User: How can a small helical binder cover a sheet of exposed aromatic and aliphatic side chains while accommodating the charges around its edge? The target is a family 13 glycoside hydrolase from Basidiomycota, and the binder has 80 residues.

Target: MNNLETKYGWLSAPQAYVSLKHEVDKVIVFERAGVLFIFNFHPTQSFSDYRVGVEESGEYSVVLSSDEKEFGGHERVDTSITHFTTPMEWNNRKNFLQVYIPNRTCLVLAKH

Starting binder: DFNFNFNFDASSDDAFDQALAFIDRLLAAVSPDNRSLRFMLRLLRVAVSDMKAASGGGGFGDFLKDIMETVKEYVEEDLQ

Structure prediction before any mutation:
Amino acid sequence: MNNLETKYGWLSAPQAYVSLKHEVDKVIVFERAGVLFIFNFHPTQSFSDYRVGVEESGEYSVVLSSDEKEFGGHERVDTSITHFTTPMEWNNRKNFLQVYIPNRTCLVLAKH
Amino acid sequence: DFNFNFNFDASSDDAFDQALAFIDRLLAAVSPDNRSLRFMLRLLRVAVSDMKAASGGGGFGDFLKDIMETVKEYVEEDLQ
Repeated sequence: MNNLETKYGWLSAPQAYVSLKHEVDKVIVFERAGVLFIFNFHPTQSFSDYRVGVEESGEYSVVLSSDEKEFGGHERVDTSITHFTTPMEWNNRKNFLQVYIPNRTCLVLAKH
Repeated sequence: DFNFNFNFDASSDDAFDQALAFIDRLLAAVSPDNRSLRFMLRLLRVAVSDMKAASGGGGFGDFLKDIMETVKEYVEEDLQ
């Protein structure tokens, strides 16, 4: 017999979803349990106003950054910025954010 | 050449352990002076470890394989 409880159990569990693997930009984006992880592996290219898909609408802030600012960065990640979602589908997610992603940096964003 | 055996078995019930071990091998290959890349890999390791603790392993094999293959490719380019 089908095990519908197993299937529904998956739907109720924290989700992990890869929304972007950009081979040119070297950017990987995934969500896990409502937390957004952004990795920019590009050795030289930083991206401004980069659209990153998110499933839940709301207000997000960077809660962790591997930014190299401790070694002299000037225009790096500002954790005081509130990122508001736009209700437009992006990367198979219901909304998107626009974020600055410095080269060789990872960011973690969480909803307020 | 970081082309050692990357035969990730996405169907295995130890897929999380394979991913964690692979991240550890990447960290061993990256210079201690490349602090940005090492931090990125450590954060990835934390995320994978958290997913292992929360999920019991089911349904994440393809996700893990996909991420690890991509990270391998990008890290190897950065090490050049």

Model: The binder's second and third helices lie across target Ile28, Phe30, Phe39 and Phe41, bordered by Lys21, Lys26, Arg32 and Arg104. All structures and outcomes here are computed predictions, with nothing measured. Each variant mutates the incumbent, the best binder so far, and is compared with it.

User: What does p.Ser36Gly + p.Tyr74Phe do? Ser36 grazes target Arg104; Tyr74 hydrogen-bonds to the target's His22 backbone and touches Lys26, Ile28 and Phe41.

Model: It is expected to hurt. The binder shifts, Gly36 skims target Ser66 and Phe71, and Phe74 meets Arg104 instead. Losing the tyrosine hydroxyl may contribute.

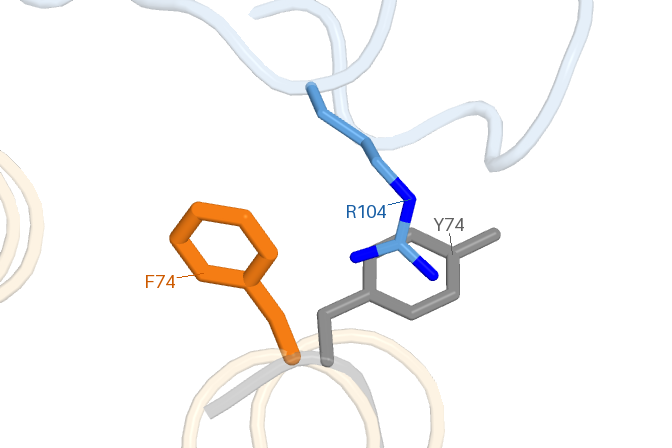
The binder's p.Tyr74Phe near target Arg104, with the old side chain gray and overlaid on the new pose, the new one orange and the target blue. Each close-up shows one of several predicted models, with close polar atoms joined by dashes; a bond that most other predictions lack is treated as absent in the text.

User: And p.Phe39Leu + p.Leu44Phe? Binder Phe39 touches target Ser66 and Cys106, while Leu44 touches target Phe30 and Phe39.

Model: This comes out ahead in the prediction and becomes the incumbent. In a shifted pose, Leu39 meets target Leu64, Ser66 and Phe71, and Phe44 meets target Ile28, Phe39 and Phe41. A ring may fill the aromatic center better, though neither mutation is isolated.

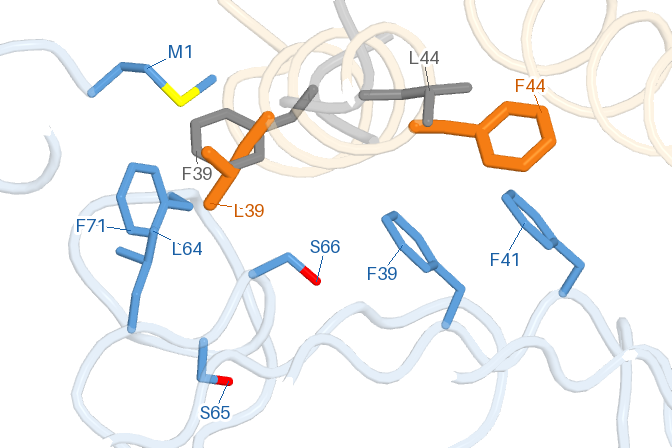
p.Phe39Leu + p.Leu44Phe with target Phe39, Phe41, Leu64 and Phe71.

User: What about p.Asp50Phe + p.Ala54Val + p.Phe60Leu? On the target, Asp50 touches Phe30 and salt-bridges Arg32, Ala54 brushes Ala16, and Phe60 touches Lys21.

Model: The predicted effect is strongly negative. The pose shifts: Phe50 lies against target Ala16, Phe30 and Arg32, Val54 loses touch, and Leu60 keeps Lys21. Trading a charge pair for a bulky ring is a plausible cost.

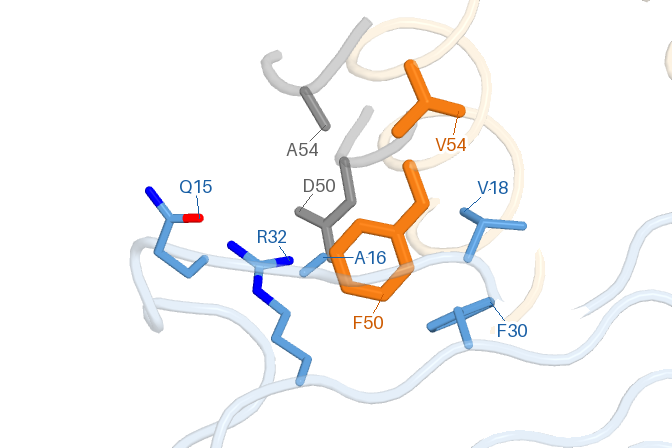
p.Asp50Phe + p.Ala54Val with target Ala16, Phe30 and Arg32.

User: How does p.Leu39Pro + p.Phe63Asn fare? Leu39 contacts target Leu64, Ser66 and Phe71; Phe63 contacts target Lys21 and Ile28.

Model: It underperforms badly in silico and docks differently. Pro39 retains target Ser66 and Phe71, while Asn63 hydrogen-bonds to the target's Ala16 backbone. Proline probably strains the helix, and asparagine offers little nonpolar surface.

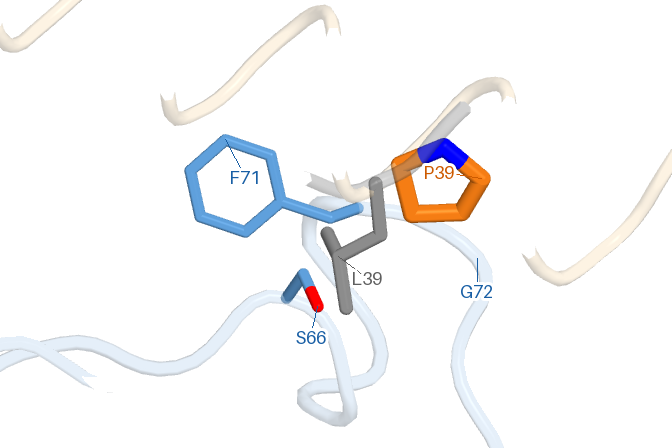
p.Leu39Pro, overlaid on the new pose, with target Ser66 and Phe71.

User: Consider p.Ala47Trp + p.Phe63Trp. Ala47 rests on target Phe30 and Phe39, and Phe63 on target Lys21 and Ile28.

Model: The pair is predicted to be damaging. Trp47 reaches target Val18, Ile28 and Phe30, and Trp63 adds Glu23. The contacts don't explain the loss, although the indoles might crowd each other around Ile28.

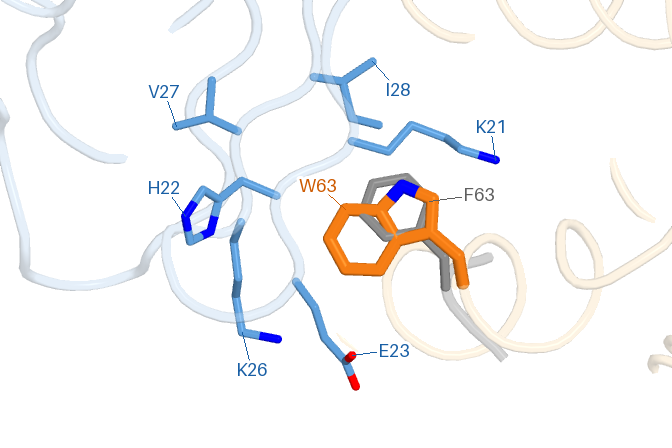
p.Phe63Trp with target Lys21, Glu23 and Ile28.

User: What of p.Leu43Lys + p.Ile67Leu? These positions touch target Phe39 and Phe41, respectively.

Model: The variant comes out behind in the prediction, in another pose. Lys43 lies by target Leu64 and Cys106, and Leu67 only skims Ile28. Placing a charge on this nonpolar patch is probably costly.

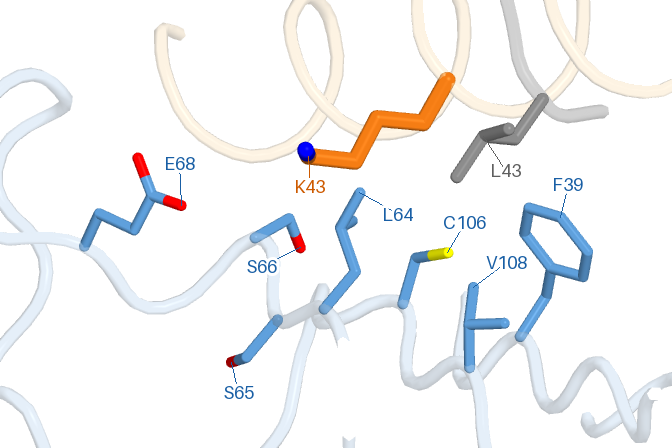
p.Leu43Lys with target Phe39, Leu64 and Cys106.

User: And p.Ser55Val + p.Thr70Ile? Ser55 has no lasting partner, and Thr70 just brushes target Lys26 and Phe41.

Model: This is expected to help, and both mutations carry forward. The pose adjusts, with Ile70 nestling against target Glu23, Lys26, Ile28 and Phe41. Val55 remains out of contact, so the added nonpolar packing of Ile70 is the likelier explanation.

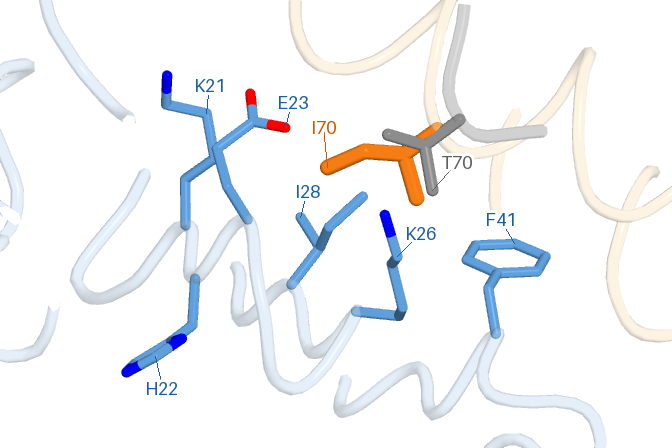
p.Thr70Ile, overlaid on the new pose, with target Glu23, Lys26, Ile28 and Phe41.

User: What happens with p.Phe63Ile + p.Ile67Glu? Phe63 now covers target Val18 and Lys21, and Ile67 covers target Lys21 and Ile28.

Model: It is expected to hurt considerably. The binder shifts, Ile63 hardly reaches target Lys21, and Glu67 sits against Val18, Lys21 and Ile28. Without a salt bridge, the carboxylate likely sheds water for little return.

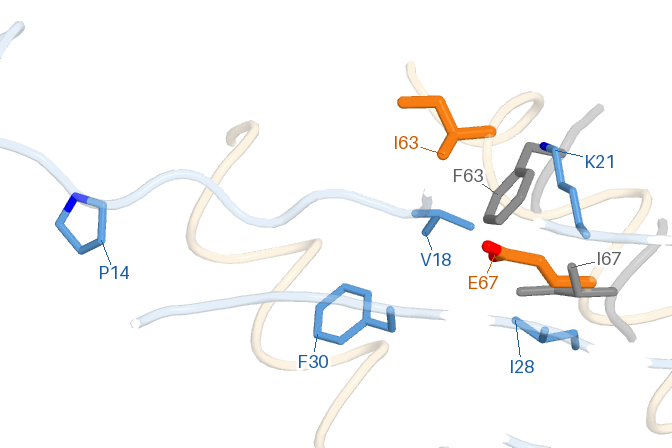
p.Phe63Ile + p.Ile67Glu with target Val18, Lys21 and Ile28.

User: How about p.Phe63Thr + p.Asp66Lys? Phe63 has those same partners, and Asp66 salt-bridges target Lys21 while sitting near the like-charged Glu23.

Model: The predicted effect is negative. Thr63 loses steady contact, and Lys66 merely grazes target Glu23. The lost packing and salt bridge may outweigh any relief from repulsion.

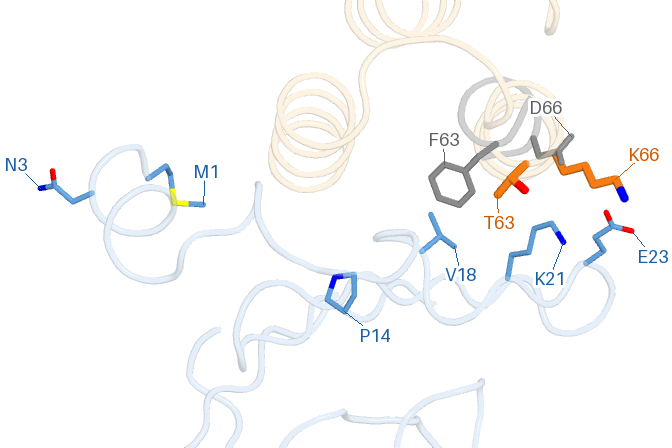
p.Phe63Thr + p.Asp66Lys with target Val18, Lys21 and Glu23.

User: And p.Met51Ile + p.Ile70Trp? Met51 touches target Val18; Ile70 touches target Glu23, Lys26, Ile28 and Phe41.

Model: This comes out far behind in the prediction. Ile51 adds target Phe30, while Trp70 hydrogen-bonds to Glu23 and reaches Lys21 and His22 but leaves Phe41. Binder Phe44 also loses target Phe30, suggesting that edge contacts come at the center's expense.

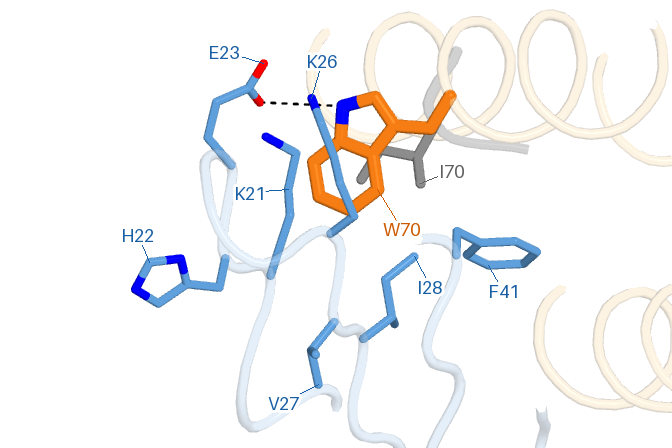
p.Ile70Trp with target Lys21, His22, Glu23 and Phe41.

User: What about p.Ser36Asp + p.Met40Val + p.Ile67Val? On the target, Ser36 hydrogen-bonds to the Ser66 and Phe71 backbones, Met40 contacts Phe41, Arg104, Thr105 and Cys106, and Ile67 contacts Lys21 and Ile28.

Model: It is predicted to be severely damaging. No reliable binding arrangement emerges, so new contacts cannot be assigned. The shorter valines might leave gaps, and aspartate might disturb the hydrogen bonding.

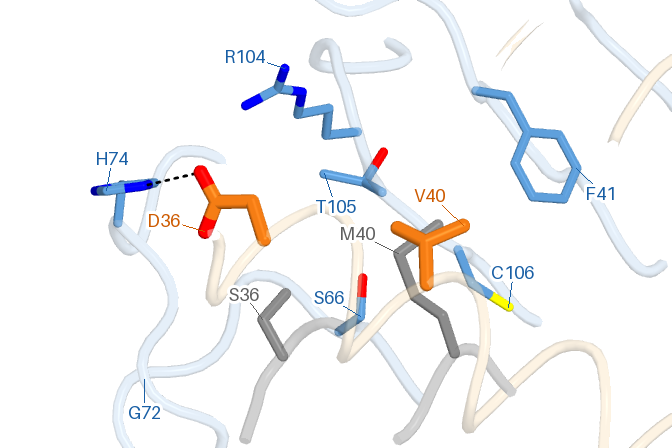
p.Ser36Asp + p.Met40Val with target Phe41, Ser66 and Cys106.

User: Take the swap p.Leu43Phe + p.Phe44Leu. Leu43 touches target Phe39 and Leu64; Phe44 spans target Ile28, Phe30, Phe39 and Phe41.

Model: It underperforms in silico. Phe43 adds target Cys106 and Val108, but Leu44 keeps only target Phe39. The ring seems more useful at position 44, consistent with the earlier gain.

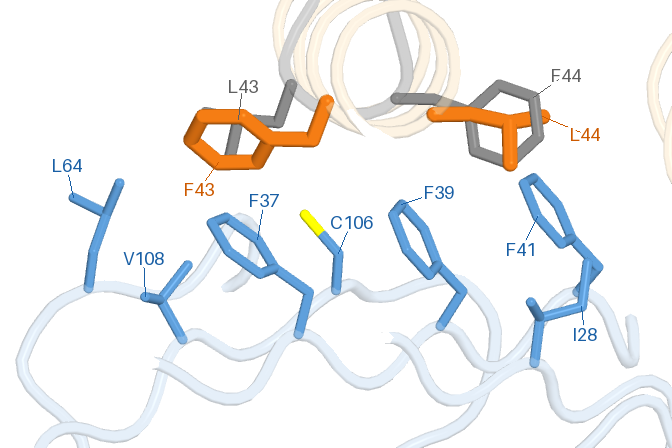
p.Leu43Phe + p.Phe44Leu with target Ile28, Phe39, Phe41 and Leu64.

User: And p.Ala47Asn + p.Phe63Leu + p.Asp78Glu? On the target, Ala47 touches Phe30, Phe63 touches Val18 and Lys21, and Asp78 salt-bridges Arg104.

Model: This outperforms the incumbent in silico and replaces it. Asn47 adds target Phe37, while Leu63 and Glu78 preserve their predecessors' partners. Binder Met51 also gains target Phe30. Packing around that ring may improve, but no single mutation can take the credit.

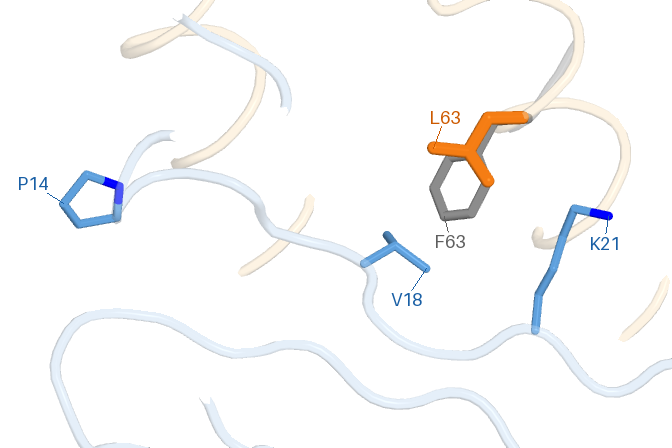
p.Phe63Leu with target Val18 and Lys21.

User: What does p.Leu43Arg + p.Glu77Asp do? Leu43 lies on target Phe39 and Leu64, and Glu77 skims target Pro43.

Model: The predicted effect is sharply negative, and the binder's placement becomes uncertain. As with lysine, a charge at position 43 probably suits the nonpolar surface poorly.

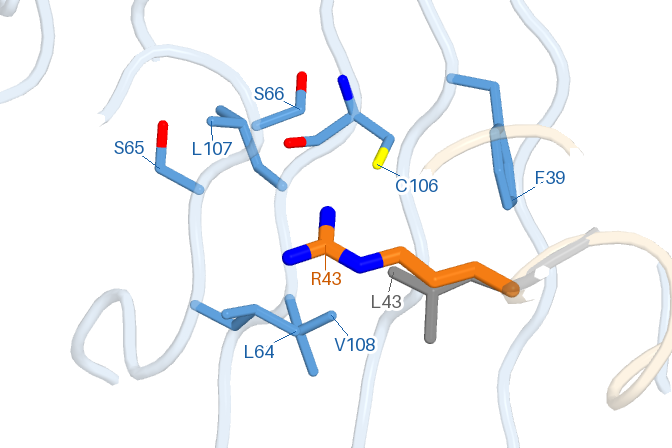
p.Leu43Arg, overlaid on the earlier pose, with target Phe39, Leu64 and Val108.

User: How does p.Asp50Tyr + p.Val55Leu + p.Val71Ile fare? Asp50 and Val55 only brush target Arg32 and Tyr17, respectively, while Val71 rests on target Phe41.

Model: It is expected to hurt greatly. The binder docks differently, with Tyr50 on target Val35, Phe37, Leu64 and Val108, Ile71 on Phe41, Arg104 and Thr105, and Leu55 free. The ring at position 50 may favor a poorer arrangement.

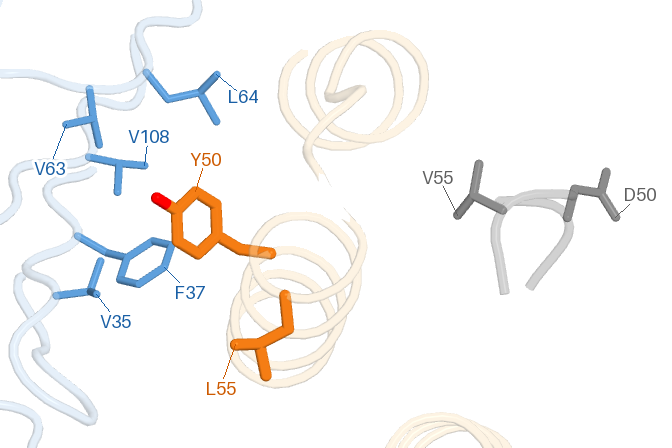
p.Asp50Tyr + p.Val55Leu, overlaid on the new pose, with target Val35, Phe37, Leu64 and Val108.

User: And p.Ala54Val + p.Glu77Asp? Ala54 touches target Tyr17, and Glu77 skims target Pro43.

Model: The pair is predicted to be tolerated, without displacing the incumbent. Val54 grazes target Leu11 and Arg32, and Asp77 salt-bridges Arg104. Since Asp77 is acceptable here, Arg43 probably caused the earlier loss of a clear pose.

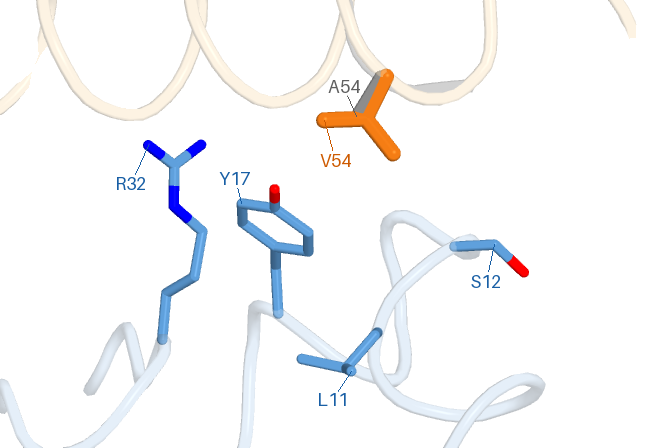
p.Ala54Val with target Leu11, Tyr17 and Arg32.

User: What of p.Arg35Glu + p.Met40Phe + p.Ile70Val? On the target, Arg35 hydrogen-bonds to the Glu70 backbone and touches Phe71. Met40 contacts Phe41 and the Arg104 to Cys106 stretch, and Ile70 contacts Glu23, Lys26, Ile28 and Phe41.

Model: It underperforms heavily in silico. Glu35 keeps target Phe71 but loses the hydrogen bond, Phe40 trades Arg104 for target Phe39 and Asn40, and Val70 retains only Phe41. Valine's shorter reach and an acid near target Glu70 could both contribute.

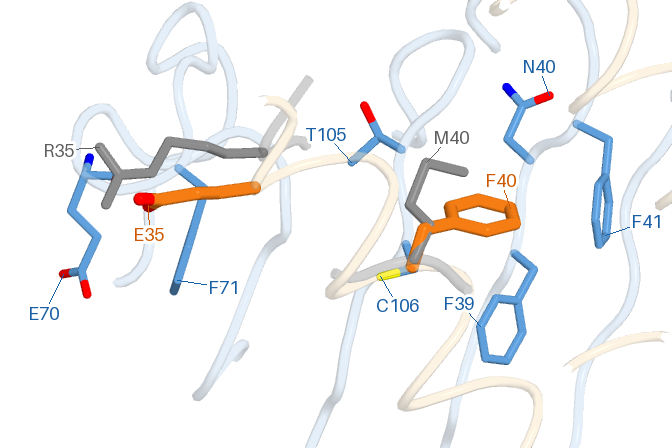
p.Arg35Glu + p.Met40Phe with target Asn40, Phe41, Glu70 and Phe71.

User: How about p.Ala54Val + p.Gly59Gln + p.Ile67Met? Ala54 touches target Tyr17, Gly59 has no steady partner, and Ile67 touches target Lys21 and Ile28.

Model: The prediction is essentially unchanged, so the incumbent stays. Val54 meets target Pro14, Gln59 remains free, and Met67 covers Val18, Ile28 and Phe30. Flexible methionine apparently offers comparable nonpolar packing.

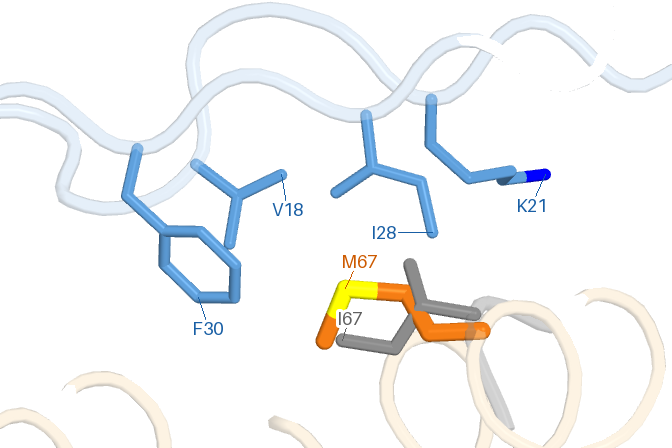
p.Ile67Met with target Val18, Ile28 and Phe30.

User: And p.Asp50Glu + p.Asp66Glu? Asp50 grazes target Arg32; Asp66 salt-bridges target Lys21 near Glu23.

Model: The predicted effect is neutral, and neither mutation is kept. Glu50 salt-bridges target Arg32, and Glu66 has the same neighbors as before. The new charge pair may add little because water competes for it.

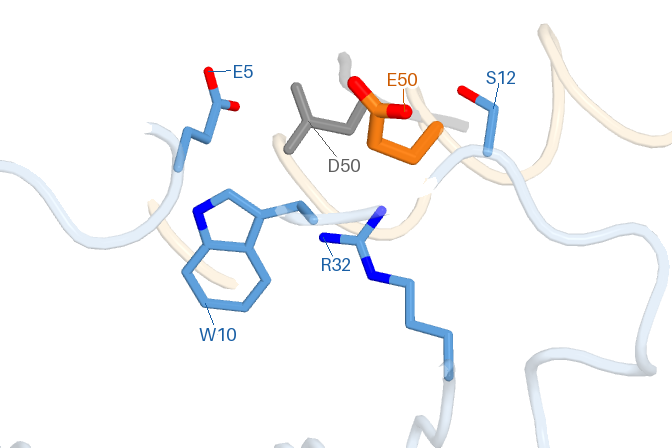
p.Asp50Glu with target Arg32.

User: Which design is best overall, and what does this target want?

Model: The best carries p.Phe39Leu + p.Leu44Phe + p.Ala47Asn + p.Ser55Val + p.Phe63Leu + p.Thr70Ile + p.Asp78Glu. It comes out far ahead of the start in the prediction, with a confidently modelled interface.

Final binder: DFNFNFNFDASSDDAFDQALAFIDRLLAAVSPDNRSLRLMLRLFRVNVSDMKAAVGGGGFGDLLKDIMEIVKEYVEEELQ

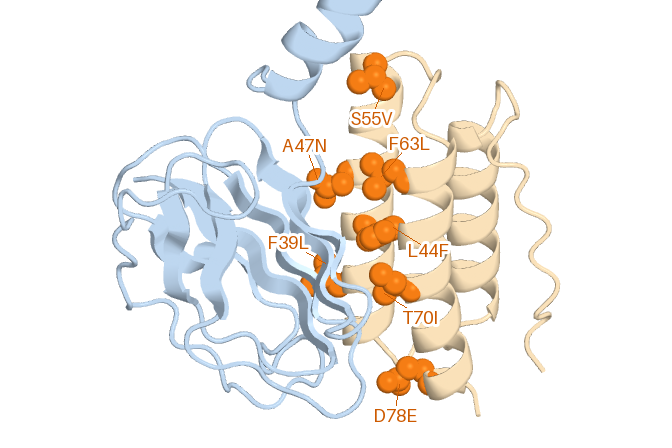
The final complex, with the target pale blue, the binder pale orange and the changed side chains as orange spheres.

The predictions favor a fitted nonpolar center, though mutations made together leave individual contributions uncertain. Binder Phe44 spans target Ile28, Phe30, Phe39 and Phe41, flanked by flexible Met40 and aliphatic Leu39 and Leu43, with compact Asn47 against target Phe30 and Phe37. The binder's third helix supplies leucine at 63, isoleucine or methionine at 67, isoleucine at 70 and tyrosine at 74.

Around the edge, they favor keeping binder Arg35 and Ser36 for hydrogen bonds to the target's backbone, and acids at binder positions 66, 73 and 78 facing target Lys21, Lys26 and Arg104. They disfavor binder variants with charges at 43 or 67, proline at 39, aromatic rings at 50, small polar residues at 63, or tryptophan at 47, 63 or 70.